Tuning a helical minibinder against a LicD-family protein

The binder covered a helical surface on a LicD/FKTN/FKRP nucleotidyltransferase domain-containing protein from Bacillota, where hydrophobic side chains lie among basic ones. It was a 66-residue minibinder that met this surface with two helices. All structures and substitution effects described here came from computation, not from experiment.

Target sequence: MNELQKVEFDLLCEAVRIFSDLNLTYYLVCGSALGAIKYGGFIPWDDDMDIALPRDDYEIFIKEAGCRLPDGLFLQNHHTEASFPQIFSKLRNSRTTYIEKSISALPINHGVYIDIFPLDEYPADRGAQRRLEFEKQRLFLKLSVVYCSKKTGRAALYQHLNRLFHYDRHVHENVERLERVLTCSNGQRSDILCNHGNWQGSLEYAPREQYGDGAWADFEGLRVRVPEKYDDYLTQKYGDWRADLPPEEQVGHHYAEIIDLCRPYTDYMEELPGGGIHIKSQ

Starting binder sequence: MLSIYEIVEAVLLLLFEIIFDLEKKVEKMGKRERKKQEKKLEKLYNFMEELLEEIEESFKEFQKNN

In silico complex, binder last:
Amino acid sequence: MNELQKVEFDLLCEAVRIFSDLNLTYYLVCGSALGAIKYGGFIPWDDDMDIALPRDDYEIFIKEAGCRLPDGLFLQNHHTEASFPQIFSKLRNSRTTYIEKSISALPINHGVYIDIFPLDEYPADRGAQRRLEFEKQRLFLKLSVVYCSKKTGRAALYQHLNRLFHYDRHVHENVERLERVLTCSNGQRSDILCNHGNWQGSLEYAPREQYGDGAWADFEGLRVRVPEKYDDYLTQKYGDWRADLPPEEQVGHHYAEIIDLCRPYTDYMEELPGGGIHIKSQ
Amino acid sequence: MLSIYEIVEAVLLLLFEIIFDLEKKVEKMGKRERKKQEKKLEKLYNFMEELLEEIEESFKEFQKNN
Repeated sequence: MNELQKVEFDLLCEAVRIFSDLNLTYYLVCGSALGAIKYGGFIPWDDDMDIALPRDDYEIFIKEAGCRLPDGLFLQNHHTEASFPQIFSKLRNSRTTYIEKSISALPINHGVYIDIFPLDEYPADRGAQRRLEFEKQRLFLKLSVVYCSKKTGRAALYQHLNRLFHYDRHVHENVERLERVLTCSNGQRSDILCNHGNWQGSLEYAPREQYGDGAWADFEGLRVRVPEKYDDYLTQKYGDWRADLPPEEQVGHHYAEIIDLCRPYTDYMEELPGGGIHIKSQ
Repeated sequence: MLSIYEIVEAVLLLLFEIIFDLEKKVEKMGKRERKKQEKKLEKLYNFMEELLEEIEESFKEFQKNN
């Protein structure tokens, strides 16, 4: 493990301890599931750690985690930080710095993190599906205005919409509305679960049985759960996942503007007049 | 009764939906046709930016006068 992966692994260990103490169902997902099955840990060039829980288990976790986390660890979601524009959680190490350009202007925790996603039921009724996707698209668009993105194409249009309608002033409200939209069909015991927080489109809609009771795997010496039918899950996500990537494709794709594993993110931020927080000028 | 702002918002969001659908269709086209249609999409984005700028100026003038 590289030094960044070691920090993420410590976060994973704390999350898994809490999941175990609370008897929660969870799964490593996406590249983390692939890493567990294919590499016994992190994919060597990958800096991501992704975990998903069924909605009911996720709600227990976010309610109970705060009092169980050691000092310096922070569970970030729209309940704990009103400016956080996502319907999922990040478990942050506040004593480190990992500032991503796209969100660098937000007054939030910018520590090294792992992602913790809820899984929601996708309705079987096509009318309900269309209504969900319509409202989901509109609310994600409104939330997208807070990202520091290119000033061309679709990103430029988002900036104009924000100047007209001030969506950046309604982040918390719109995240709550989005969560209500995404959870309104839960309890139906639908055949399909979706991780709406992870942006990969149709790849995030999966048969419930792929997750199931889970399968146990080793991740850097830690016992973890992955989707029960991990071959089907990984095949849906990645195709022929057993094949090695060409050497030129074995690279990380995440860009942090500032990484400092020895200093808290607050050392890189300054408070503006009016109470905003921004990255200090370098 | 919807305000002028709510009506304009609804229309703009519908236009974005149409643009997103066009992007999906263009992405599925063959190389020659896709390249041609991508240039048209770029012109559409530029037009939308200009339109949004004019709407912004119009809203500023409306607010000053009311």

Each variant was built on the current lead, initially the starting design, and compared with it. All substitutions were in the binder, and residues numbered above 100 belong to the target.

The first variant was E9H/F16W, on the binder's first helix. Glu9 had formed a salt bridge with target Lys142, hydrogen-bonded to Tyr167 and touched Phe165, while Phe16 lay against Leu141, Leu157, Tyr158 and Leu161. Predicted affinity fell sharply, and the complex could not be modelled reliably. Losing the charge pair or crowding the site with tryptophan could each have been responsible.

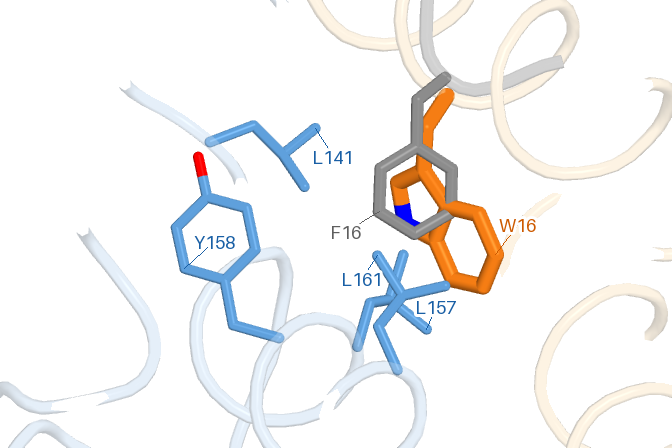
F16W, overlaid on the earlier pose, near Leu141, Leu157, Tyr158 and Leu161, with the old side chain gray, the new one orange and target residues blue. In every panel, a dashed line is a polar contact in that particular model; some don't hold up in repeat predictions, and the text doesn't count them.

F16T/L52M changed the same phenylalanine along with Leu52, which touched target Leu157 and His160 from the second helix. The pair was predicted to boost binding and became the current lead. Thr16 kept only Leu141, whereas Met52 added Leu161, and binder Glu17 gained a salt bridge with Arg138. Flexible methionine may have filled space vacated by the ring, though neither substitution was tested alone.

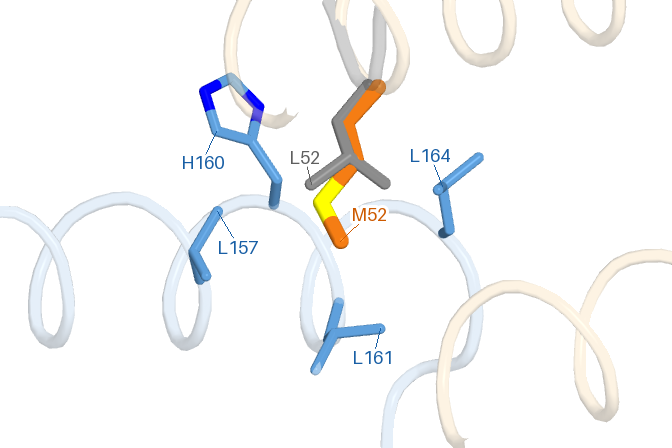
L52M beside target Leu157, His160, Leu161 and Leu164.

Y45E replaced a tyrosine that rested on target Gly153 and Leu157. It was expected to hurt badly, and no dependable binding arrangement emerged. Glycine leaves room for a ring to lie close to a helix, and a charged glutamate was probably a poor cover for that spot.

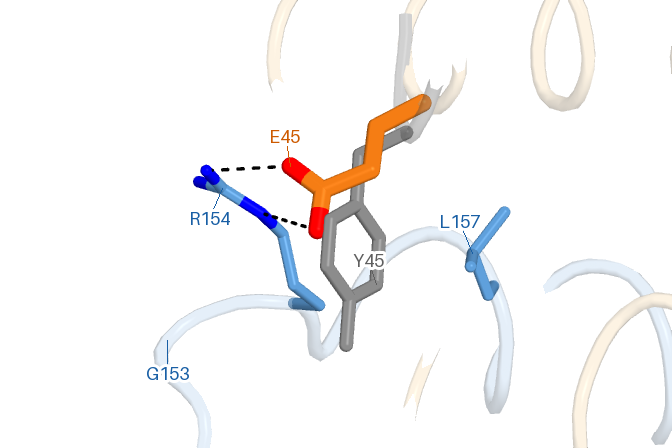
Y45E with target Gly153, Arg154 and Leu157.

T16E altered the threonine touching target Leu141. Predicted affinity was much lower. Glu16 formed a salt bridge with Arg138 and a hydrogen bond with Tyr158, but the binder shifted, and Glu9 lost its contacts with Lys142 and Tyr167. Satisfying a charge amid the leucines apparently cost more than the new bonds returned.

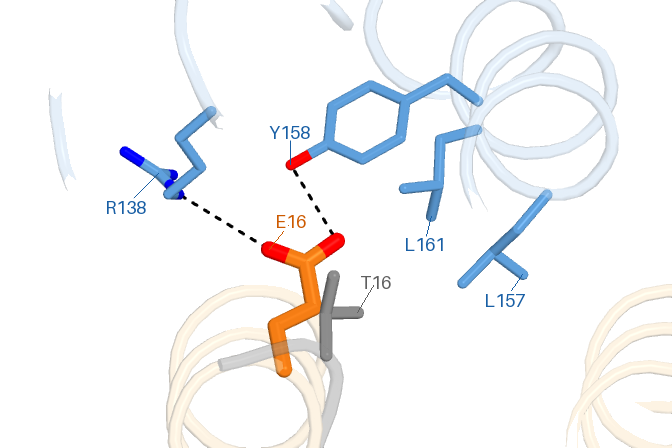
T16E, with the old binder overlaid on the new pose, near target Arg138, Leu157, Tyr158 and Leu161.

In E17L, the outgoing glutamate had contacted target Gln137 and Leu141 and paired with Arg138. Predicted affinity rose, and the substitution was carried forward. Leu17 gave up the salt bridge but stayed against Gln137 and Leu141. Nonpolar cover for Leu141 was probably worth more than a charge pair that had to compete with water.

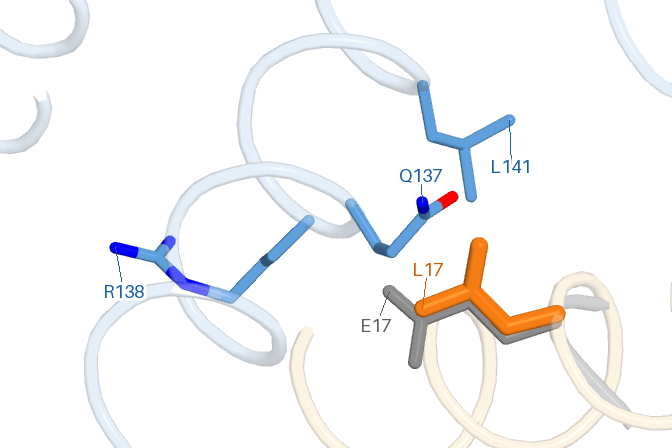
E17L next to target Gln137, Arg138 and Leu141.

F20L/E56K came next. Phe20 had touched target Leu141, Arg154 and Tyr158, while Glu56 hydrogen-bonded to His160, paired with Arg163 and contacted Leu164. The combination was predicted to be severely damaging. Leu20 retained only Arg154, and Lys56 lost both polar interactions while bringing positive charge close to Arg163. Reduced packing and repulsion were both plausible causes.

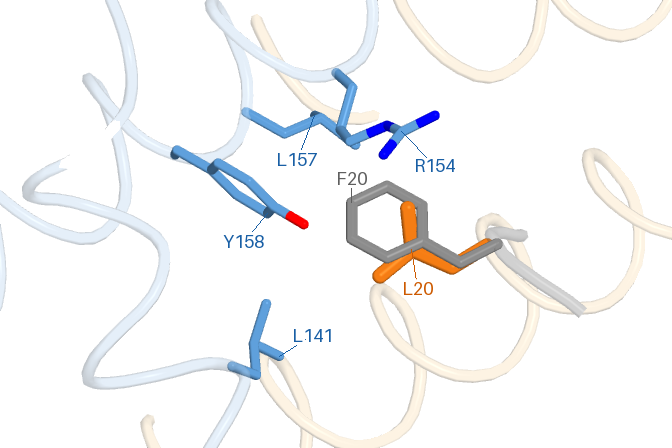
F20L among target Leu141, Arg154, Leu157 and Tyr158.

I55T changed an isoleucine whose only partner was target Leu164. Predicted affinity dropped steeply, leaving the binder's placement uncertain. Threonine is smaller and more polar, so it may have weakened both this hydrophobic contact and the binder's own core.

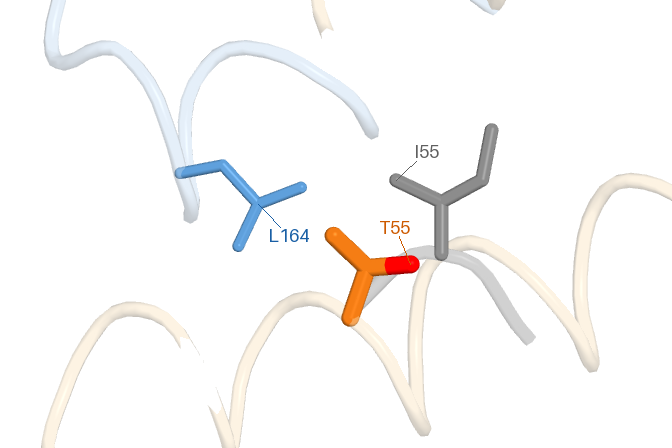
I55T beside target Leu164.

M52I revisited the methionine spanning target Leu157, His160 and Leu161. This was predicted to diminish binding. Ile52 no longer reached Leu157, and Glu56 lost its hydrogen bond to His160. Although binder Thr16 and Met48 picked up Leu157, the shorter, branched side chain seemed to fit less well.

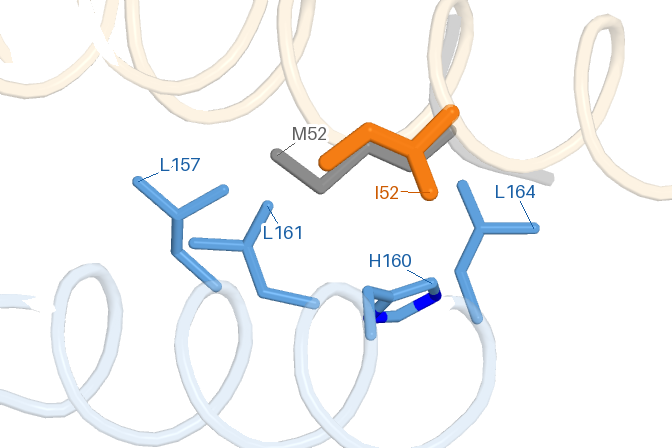
M52I with target Leu157, His160, Leu161 and Leu164.

With L17N, asparagine replaced the leucine lying against target Gln137 and Leu141. Predicted affinity was lower. Asn17 only grazed those residues and Arg138. Like the earlier comparison with glutamate, this suggested that the position preferred a nonpolar side chain.

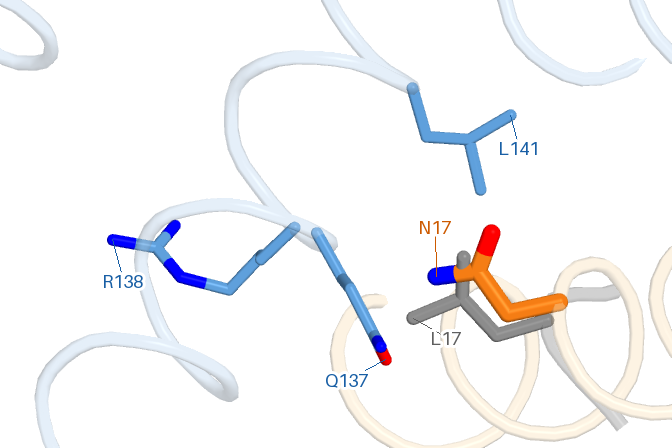
L17N near target Gln137, Arg138 and Leu141.

E27R/E56S exchanged two glutamates: Glu27, paired with target Lys151, and Glu56, which engaged His160, Arg163 and Leu164. Together they were expected to hurt. Arg27 found no lasting partner, and Ser56 merely brushed Leu164. The loss of two salt bridges was a likely explanation, though their shares could not be separated.

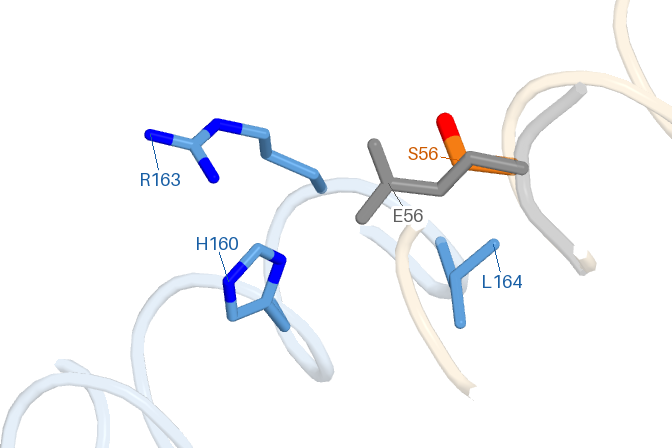
E56S facing target His160, Arg163 and Leu164.

E49R reversed the charge of a residue touching target Ala156 and His160. Predicted affinity fell. Arg49 kept His160 but lost Ala156, and its positive charge was probably unwelcome on an already basic surface.

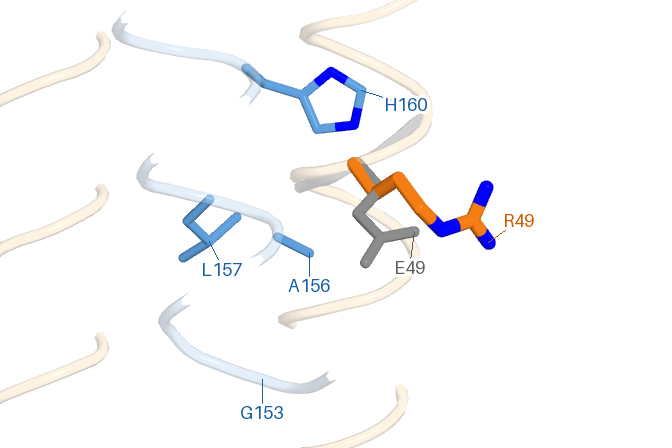
E49R with target Gly153, Ala156, Leu157 and His160.

Y45H/E56W acted on Tyr45, now against target Gly153, Arg154 and Leu157, and on Glu56, the partner of His160 and Arg163. It was predicted to diminish binding greatly and yielded no trustworthy model of the complex. Histidine offers a smaller, more polar ring, and tryptophan cannot form a salt bridge, so either could have contributed.

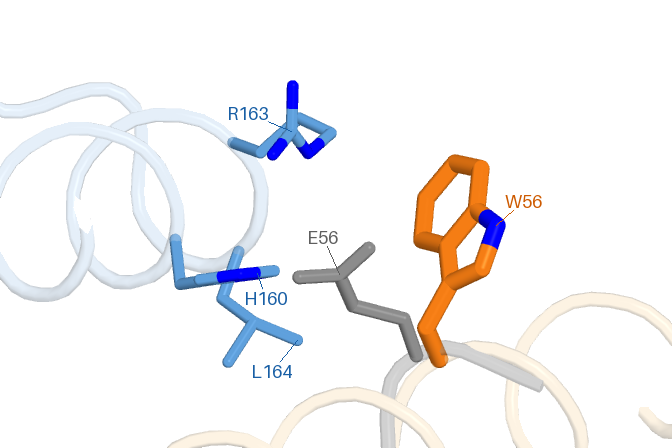
E56W, overlaid on the earlier pose, near target His160, Arg163 and Leu164.

L14D/Y45F combined a change at Leu14, which scarcely reached target Phe134, with another at the tyrosine covering Gly153, Arg154 and Leu157. The variant was predicted to be advantageous and became the current lead. Asp14 formed a salt bridge with Arg138, while Phe45 kept all the tyrosine's partners. Binder Leu17 also gained contact with Arg138, and Phe20 lost Leu141. The new charge pair was a plausible source of the gain, but removing the hydroxyl may also have mattered.

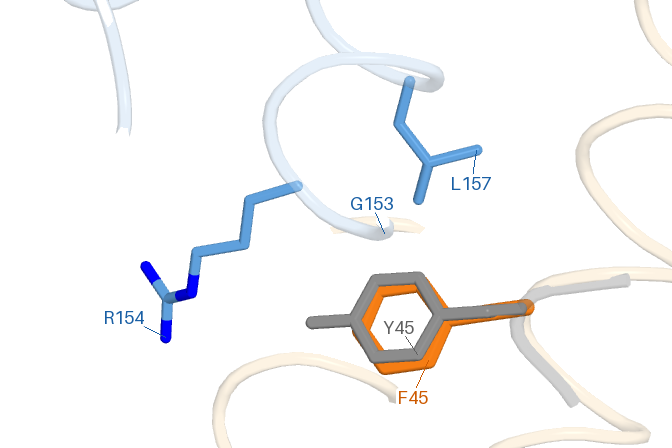
Y45F against target Gly153, Arg154 and Leu157.

E54K reversed the charge of a glutamate with no persistent target contact. It was predicted to be tolerated, with affinity about unchanged, and was not carried forward. Lys54 likewise had no steady partner, which probably explained why its charge mattered little.

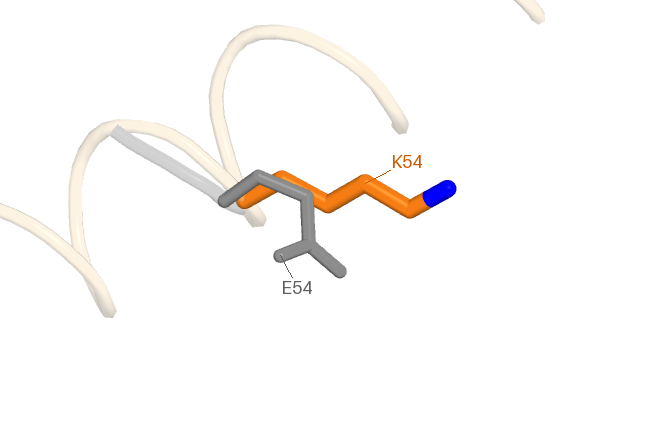
E54K, with no target residue close enough to be drawn.

The best design overall carried L14D/F16T/E17L/Y45F/L52M. Its interface was modelled with confidence, and its predicted affinity was far higher than that of the starting design.

Final binder sequence: MLSIYEIVEAVLLDLTLIIFDLEKKVEKMGKRERKKQEKKLEKLFNFMEELMEEIEESFKEFQKNN

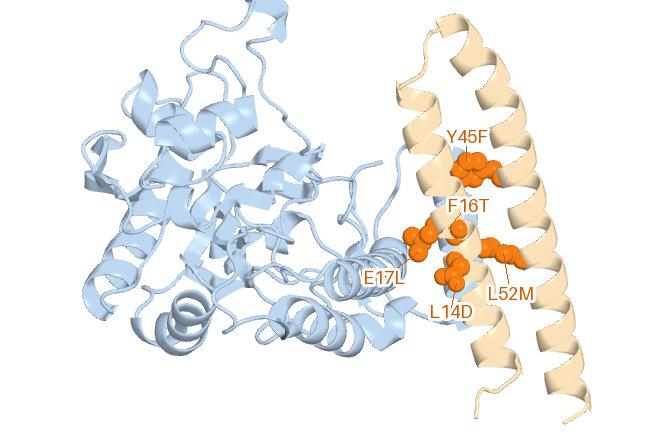
The final complex, with the target pale blue, the binder pale orange and side chains that differ from the start as orange spheres.

For this target, the predictions favored hydrophobic packing bordered by acidic residues. Leucine at binder position 17 covered target Leu141, methionine at 52 spanned Leu157, His160 and Leu161, and isoleucine at 55 met Leu164. Position 45 suited a large aromatic ring over Gly153, and position 16 accommodated a small, uncharged threonine alongside Met52. Phe20 remained against Arg154 and Tyr158, although its replacement was never tested alone.

Around that center, the favored design paired binder Glu9 with target Lys142, Asp14 with Arg138, Glu23 with Arg154 and Glu56 with Arg163. Support for these pairs came from modelled contacts and combined substitutions, so their individual worth remained uncertain. The predictions argued against glutamate at 16 or 45, polar side chains at 17 or 55, isoleucine at 52 and arginine at 49, and every variant that removed Glu56 had lower predicted affinity. A new salt bridge appeared useful only where it left the hydrophobic packing largely intact.